# Fitting a nanobody to a DUF2188 domain-containing protein

The site on this bacterial DUF2188 domain-containing protein poses a mixed chemical problem. Greasy side chains, which favor burial, lie among charged ones, which need water or a polar partner. A binder has to cover the first kind without stranding the second.

Target sequence: MEIVEIHSRDFWFKIVEFLQQNWALINVDESHKATIYFISDTSKVFDKITYSSKDEARNALRRNGFRRFAEDKEAQKFIDPPRPPYKIGNHPNGPRSSSGKFWLS

Starting nanobody: QVQLQESGGGLVQAGGSLRLSCAASRSDVFFLGANWYRQPPGMQRELVATIKGSGRTDYADSVKGRFTISRDRARNTVYLQMNSLKPEDTGVYYCNAGLVARGSYTFDEYWGQGTQVTVSS

The predicted pose of the binder on its target:
């Protein structure tokens, strides 16, 4: 329902249970804090996590099995990122699908 | 264990139509994206049509408006409807699909064996 404004298009992604695609974008605010927005393949923002820097956010994504889409030429052949608008919503498999059972901070 | 099998190729006169099918051996193969490629005689394989996991489609300029890719997940099949065929559409047509194995973060790419399409003048 509510639109989430995210201007970055440097997508990260992970294929999770039931072949669902979990996507992520990092938004850096004026205080240099970085919020990871998790986006379903139907453009729903279903979770977010804030880190003290962009580097920490990127490291957390890598630690949790996310890959950078621009660097994955094989994935680019078969999937594409969700398109705006991004709206607050639910993931089909629930909020923990962003990282599986546990998120490694 | 994943096998893709194309069918529906053959000889057809220019202006005719064919519908290619690509059947998968497992029910989950086409949840993600699939593509049709073709290899004209003496030329490199080229991308013809794409259907992404989202359902978004895209086409080579040479076939836009004449070809339609579609997917039937219940039948584990991807189709290529080819209308207004031209001699330059002649070639071997291949489907492919990408899968991610459980616990893997990479796509494995699978190809069919190909089906011949010959368009006569």
């Amino acid at each position: 329902m509510e639109i989430v404004e995210i201007h970055s298009r440097d997508f990260w992604f992970k294929i999770v249970e039931f072949l669902q695609q979990n996507w992520a974008l990092i938004n850096v605010d004026e205080s240099h804090k970085a919020t990871i927005y998790f986006i379903s393949d139907t453009s729903k923002v279903f979770d977010k996590i804030t880190y003290s820097s962009k580097d920490e956010a990127r490291n957390a994504l890598r630690r949790n099995g996310f890959r950078r889409f621009a660097e994955d030429k094989e994935a680019q052949k078969f999937i594409d990122p969700p398109r705006p608008p991004y709206k607050i919503g639910n993931h089909p498999n629930g909020p923990r699908s962003s990282s599986g059972k546990f998120w490694l901070s | 264990q994943v096998q893709l099998q194309e069918s529906g190729g053959g000889l057809v006169q220019a202006g005719g139509s064919l519908r290619l099918s690509c059947a998968a051996s497992r029910s989950d193969v086409f949840f993600l994206g699939a593509n049709w490629y073709r290899q004209p005689p003496g030329m490199q394989r080229e991308l013809v049509a794409t259907i992404k996991g989202s359902g978004r489609t895209d086409y080579a300029d040479s076939v836009k408006g004449r070809f339609t890719i579609s997917r039937d997940r219940a039948r584990n099949t991807v189709y290529l409807q080819m209308n207004s065929l031209k001699p330059e559409d002649t070639g071997v047509y291949y489907c492919n699909a990408g899968l991610v194995a459980r616990g893997s973060y990479t796509f494995d790419e699978y190809w069919g064996q190909g089906t011949q399409v010959t368009v006569s003048s």

All structures and binding outcomes here are computational estimates, and none has been measured. Numbering is sequential along each chain and follows no antibody scheme.

The target presents hydrophobic Ile15, Leu19, Phe78 and Ile79 alongside charged Glu74, Lys77, Asp80 and Arg83. The nanobody meets them with its three binding loops, CDR1, CDR2 and CDR3. Each mutant is built from and compared with the reference, the best design so far, which is initially the starting nanobody.

## Phe31→Thr and Ser54→Thr

With Phe31→Thr and Ser54→Thr, binding drops sharply, per the model. In the reference, CDR1's Phe31 rests against target Leu19, and CDR2's Ser54 hydrogen-bonds to target Asp80. Threonine offers less hydrophobic surface at the first position and adds a methyl branch at the second. The mutant cannot be placed reliably on the target, and either substitution could be responsible. Both are set aside.

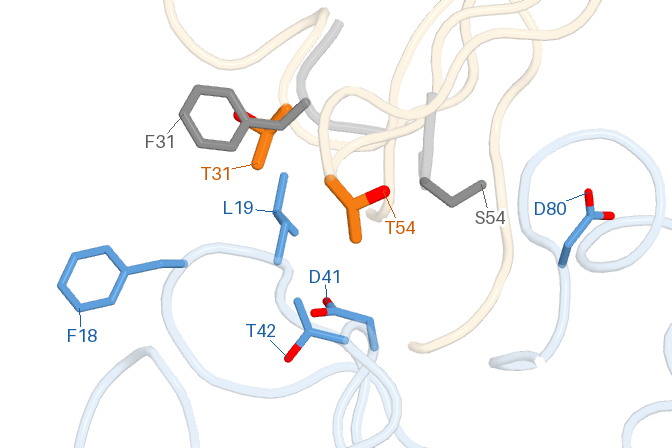
Phe31→Thr and Ser54→Thr near target Leu19 and Asp80, with old side chains in gray, new ones in orange and target residues in blue. Only one of the repeated predictions is pictured each time, with dashes for its possible hydrogen bonds; a bond that most other predictions lack is treated as absent in the text.

## Gly33→Leu and Glu109→Asp

Together, Gly33→Leu and Glu109→Asp are expected to make the binder inferior to the reference. Gly33 in CDR1 shares a backbone hydrogen bond with target Phe78, while Glu109 in CDR3 forms a salt bridge with target Lys77. Leucine adds bulk where the chains approach closely, and aspartate shortens the acid's reach. No trustworthy complex emerges to separate these effects, and neither substitution is kept.

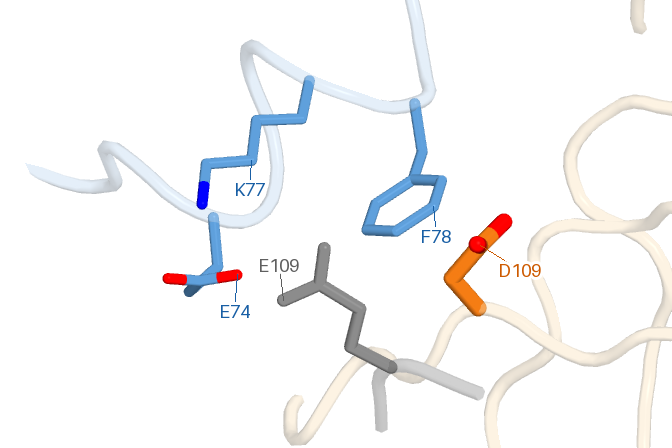
Glu109→Asp beside target Glu74, Lys77 and Phe78.

## Leu32→Met

As I read the prediction, Leu32→Met is a gain for binding. In CDR1, leucine touches target Ile79, whereas methionine lies against target Ile15 and Leu19. Its longer, unbranched chain probably adapts better to this hydrophobic patch. Although the binder's Lys52 loses contact with target Phe78, the mutant becomes the reference.

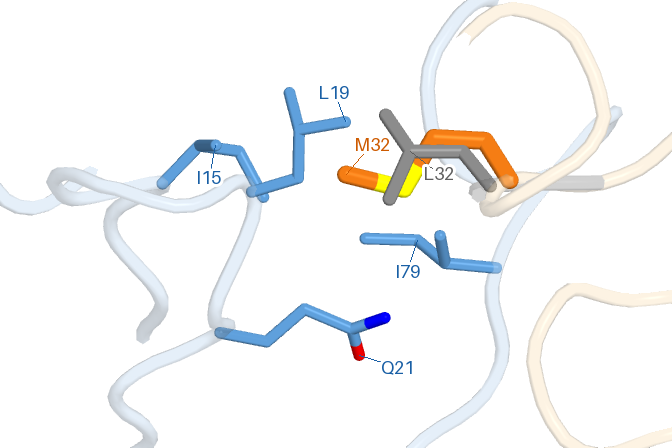
Leu32→Met among target Ile15, Leu19, Gln21 and Ile79.

## Lys52→Trp

All told, the Lys52→Trp mutant is predicted to bind far more weakly. This CDR2 lysine hydrogen-bonds to the backbone of target Gln76 and runs alongside target Ile79 and Asp80. A broad, rigid indole is unlikely to reproduce that combination of slender chain and charged tip. The model finds no convincing arrangement for the mutant, so lysine stays.

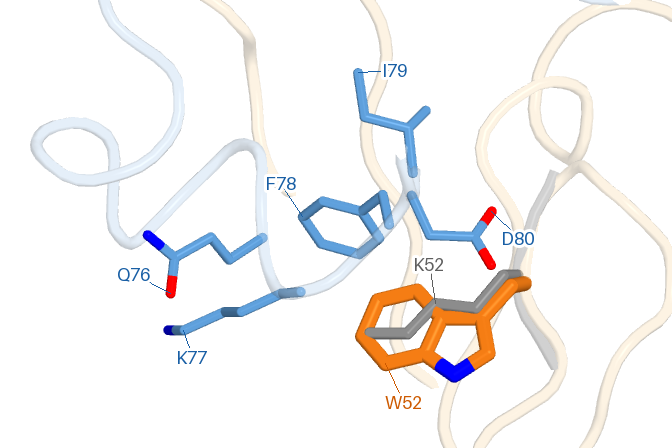
Lys52→Trp, with the mutant laid onto the earlier design's pose, beside target residues Gln76 through Asp80.

## Tyr105→Asp

On this prediction, Tyr105→Asp would leave binding about the same. The CDR3 tyrosine contacts target Gly65 and Arg67 and makes a backbone hydrogen bond to the latter. Aspartate loses Gly65 but keeps both the bond and the contact with Arg67, suggesting that the ring contributes little. The reference is unchanged.

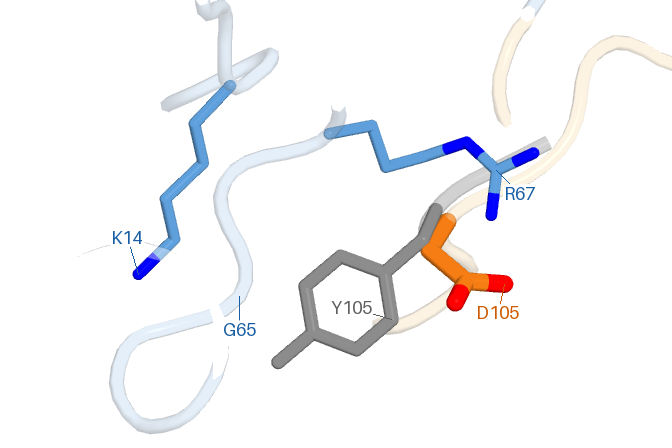
Tyr105→Asp near target Lys14, Gly65 and Arg67.

## Arg56→Tyr

With Arg56→Tyr, modelled binding falls steeply. Arg56 in CDR2 forms a salt bridge with target Asp80 and lies against target Arg83 despite their like charges. Tyrosine removes that possible repulsion but cannot supply the salt bridge, which is probably worth more. The mutant has no dependable binding geometry and is dropped.

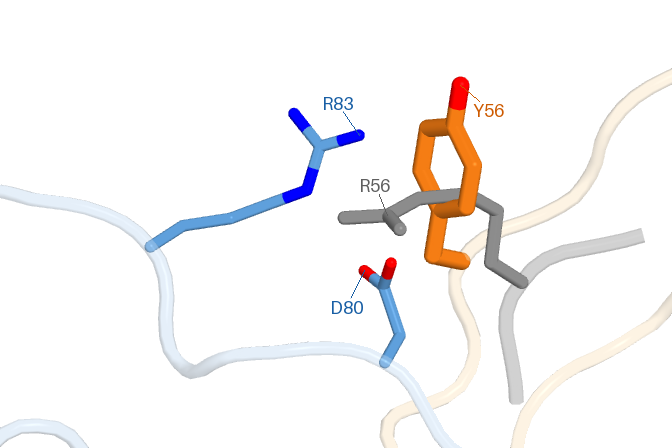
Arg56→Tyr next to target Asp80 and Arg83.

## Phe30→Tyr

For binding the target, Phe30→Tyr is predicted to make the binder superior to the reference. Phenylalanine at this CDR1 position has no consistent contact, while tyrosine settles against target Leu19. No hydrogen bond to the target appears for the added hydroxyl, so the benefit may come from a reseating of the loops.

Other contacts do shift. The binder's Met32 gains target Ile79, Lys52 regains target Phe78, and Phe107 gains target Ile15. Meanwhile the binder's Phe31 leaves target Leu19, Val100 leaves target Ile15, and Gly33 loses its backbone bond to target Phe78. Tyr30 is carried forward.

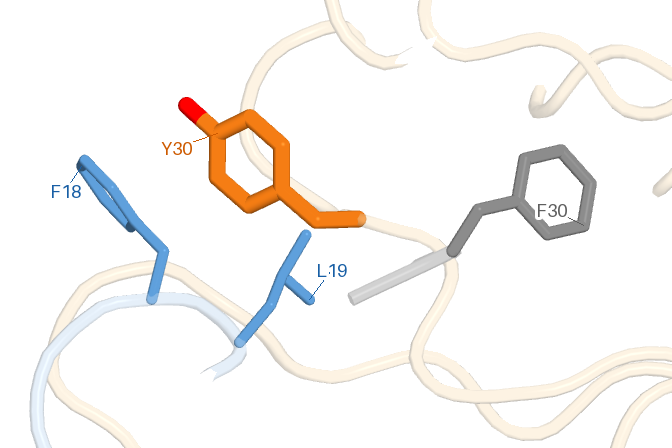
Phe30→Tyr near target Phe18 and Leu19, with the old binder laid onto the new pose.

## Gly53→Ser and Tyr105→Glu

The way I read the model, Gly53→Ser with Tyr105→Glu is a gain for binding. Ser53 in CDR2 preserves glycine's backbone hydrogen bond with target Phe78, adds a hydrogen bond to target Gln21 and touches target Ile79. Tyr105 only grazes target Ile15 in the current reference, and glutamate likewise just brushes target Lys14, Ile15 and Val16. The binder's Asp108 also ceases to sit near the like charge of target Glu74.

Serine has the more persuasive contacts, but neither substitution is tested alone, so the credit belongs to the pair. Both enter the reference.

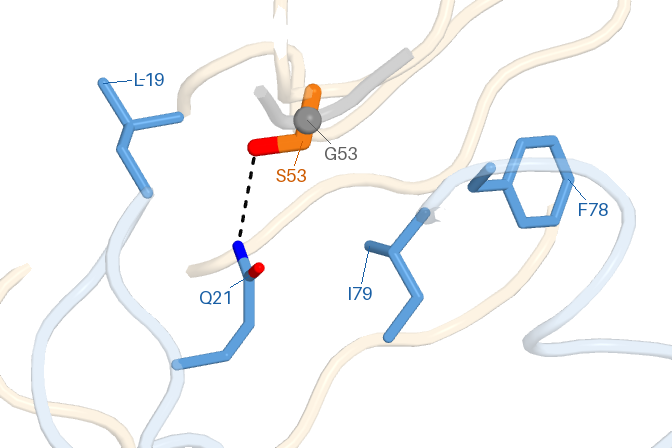
Gly53→Ser among target Leu19, Gln21, Phe78 and Ile79.

## Glu109→Asp

All told, the Glu109→Asp mutant is expected to bind much as the reference does. The shorter acid retains the salt bridge to target Lys77 and the contact with target Phe78, and now touches target Glu74, a like charge already nearby. Either length seems to serve. This points toward Gly33→Leu as the trouble in the earlier pairing, although the background has since changed. Glu109 remains.

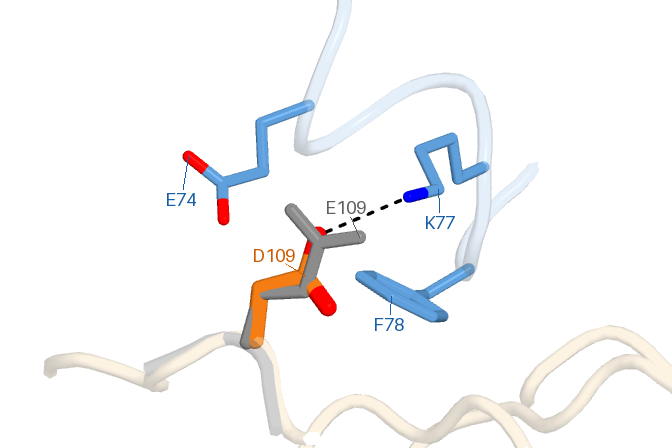
Glu109→Asp with target Glu74, Lys77 and Phe78.

## Asn96→Lys

On this prediction, Asn96→Lys would make binding much weaker. In the reference, this CDR3 asparagine hydrogen-bonds to target Lys77 and sits against target Phe78. Lysine keeps the ring contact but loses the bond and brings its positive charge close to Lys77. Trading a polar partner for a repulsive one probably explains the loss, and asparagine is retained.

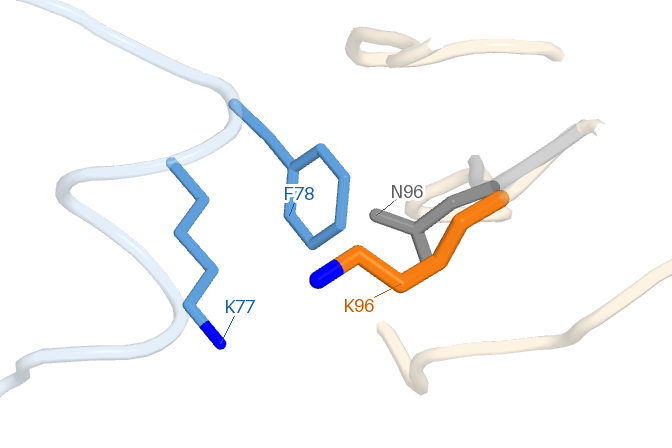
Asn96→Lys beside target Lys77 and Phe78.

## Gly33→Lys and Arg56→Glu

With Gly33→Lys and Arg56→Glu, binding plunges, according to the model. Gly33 now only skims target Phe78, and lysine may not fit that space. Glutamate at position 56 would turn the salt bridge with target Asp80 into a meeting of two acids. Either could explain why the mutant cannot be positioned with any certainty. Both are discarded.

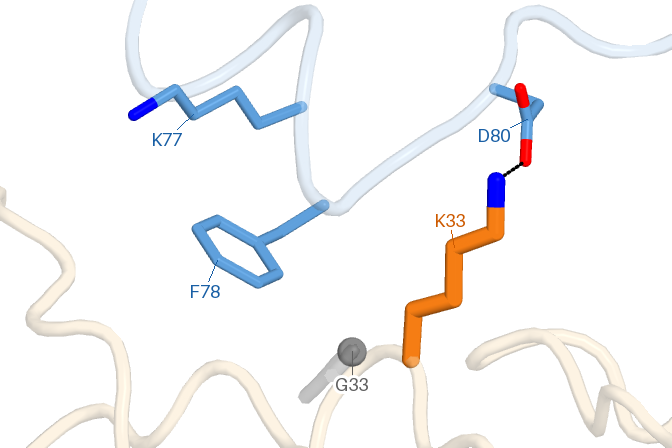
Gly33→Lys near target Lys77, Phe78 and Asp80.

## Gly98→Pro

Gly98→Pro is expected to leave the binder far inferior to the reference. Proline presses against target Phe78, which this CDR3 glycine only brushes, and the binder's Lys52 gains contact with target Lys77. However, the binder's Asn96 loses its contact with Phe78. Proline restricts the backbone and may distort the loop, a reminder that added contact need not mean better fit. Glycine stays.

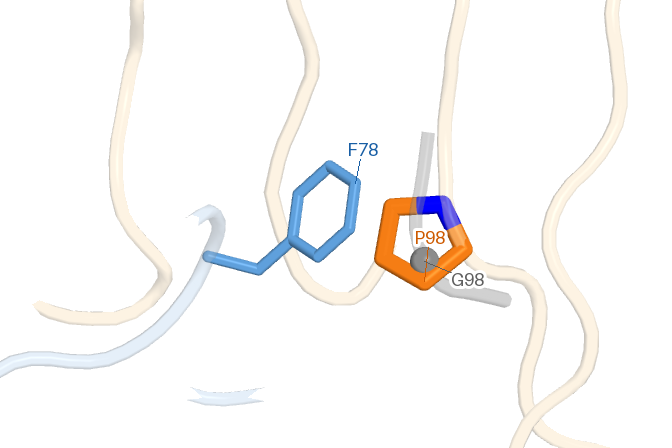
Gly98→Pro beside target Phe78.

## Ser54→Gly

To my eye, the model makes Ser54→Gly a loss for binding. Serine hydrogen-bonds to target Asp80, and glycine has no lasting contact. A small hydroxyl suits a carboxylate neighbor, so its removal is the likely cause, perhaps along with a looser CDR2. The reference keeps serine.

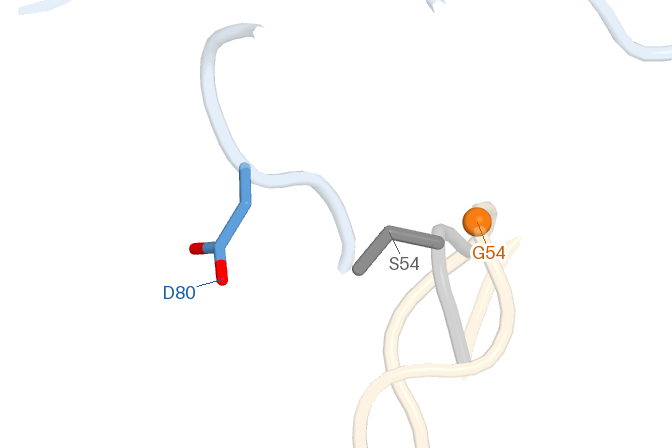
Ser54→Gly next to target Asp80.

## Val100→Ala and Glu105→Asp

All told, the mutant carrying Val100→Ala and Glu105→Asp binds about equally well in the model. Val100 has no persistent contact, and alanine just grazes target Leu19. Asp105 skims only target Ile15, where glutamate also skims Lys14 and Val16, and the binder's Met32 picks up target Gln21. Both CDR3 positions appear peripheral, and neither substitution is adopted.

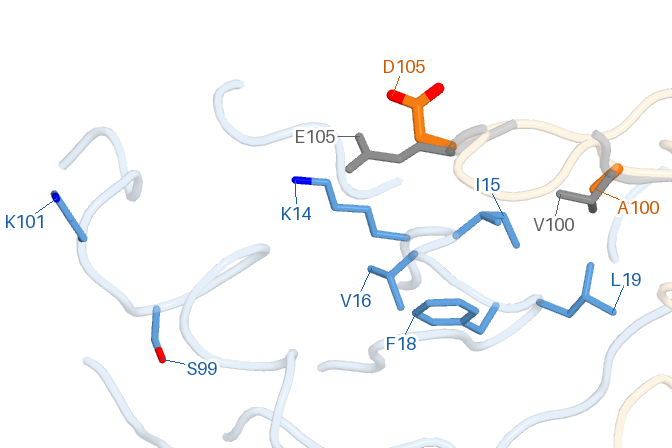
Val100→Ala and Glu105→Asp with nearby target residues, including Lys14, Ile15, Val16 and Leu19.

## Ala101→Glu

On this prediction, Ala101→Glu would make little difference to binding. Neither side chain at this CDR3 position keeps up contact with the target, so the added charge presumably faces water. The reference stands.

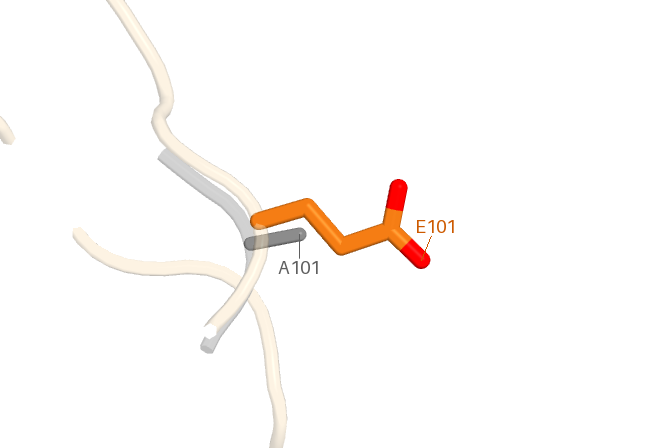
Ala101→Glu, with no target residue close enough to be drawn.

## Ser54→Gly and Arg102→Met

With Ser54→Gly and Arg102→Met, computed binding drops sharply. The hydrogen bond to target Asp80 disappears again, while CDR3 position 102 has no stable contact as either arginine or methionine. Elsewhere, the binder's Met32 loses target Leu19 and its Phe107 loses target Ile15. The loss exceeds that for Ser54→Gly alone, suggesting an indirect cost of Arg102→Met that its own contacts do not explain. Neither is kept.

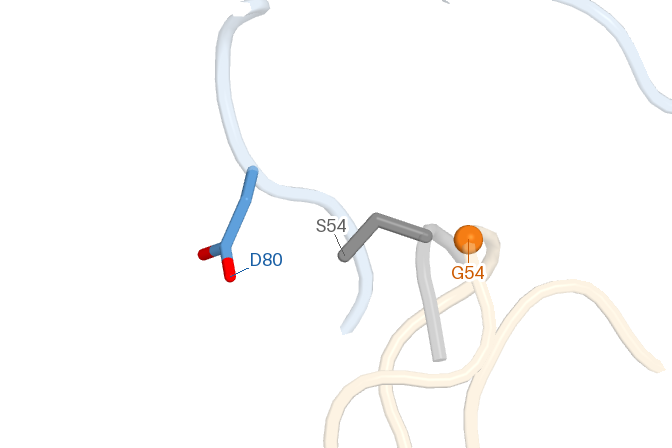
Ser54→Gly near target Asp80.

## Gly33→Tyr and Ser104→Thr

Gly33→Tyr with Ser104→Thr is predicted to make the binder much inferior to the reference. Gly33 lightly touches target Phe78, as CDR3's Ser104 does target Ile15, and the mutant yields no credible complex. A ring in place of glycine is the more drastic change and may crowd the interface, though threonine cannot be cleared. Both are set aside.

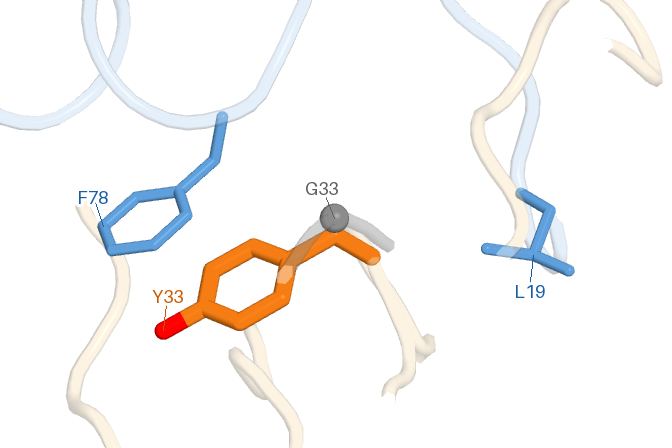
Gly33→Tyr near target Leu19 and Phe78.

## The resulting design

The best design carries Phe30→Tyr, Leu32→Met, Gly53→Ser and Tyr105→Glu. It is predicted to bind far better than the starting nanobody, with a confidently modelled interface.

Final sequence: QVQLQESGGGLVQAGGSLRLSCAASRSDVYFMGANWYRQPPGMQRELVATIKSSGRTDYADSVKGRFTISRDRARNTVYLQMNSLKPEDTGVYYCNAGLVARGSETFDEYWGQGTQVTVSS

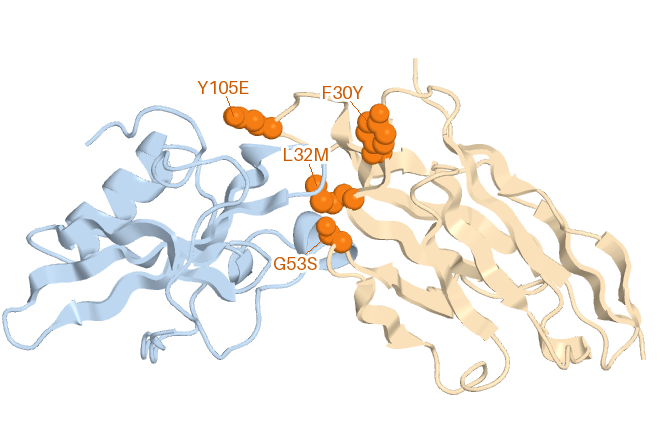
The whole final complex, with the target in pale blue, the binder in pale orange and side chains that differ from the start as orange spheres.

## What this target wants from a binder

The predictions favor hydrophobic cover for target Ile15, Leu19 and Ile79, supplied by a flexible methionine at binder position 32. The binder's Tyr30 and framework Arg73 also lie against Leu19, while its Phe107, never substituted, spans target Ile15, Glu74, Ala75 and Phe78.

Around this patch, they favor well-matched polar side chains. In CDR2, these are a slender Lys52 reaching the backbone of target Gln76, a small Ser53 bonding to target Gln21 and Phe78, and a hydroxyl at 54 and a positive charge at 56 for target Asp80. In CDR3, target Lys77 is best met by neutral Asn96 and an acid of either length at 109.

The predictions disfavor aromatic replacements at binder positions 52 and 56, lysine at 96, proline at 98 and glycine at 54. Gly33 is safest left alone, since every mutant enlarging it fares worse, though always alongside another substitution. Positions 100, 101 and 105 appear tolerant, but the Arg102 result cautions against assuming that a residue without target contacts is free to change.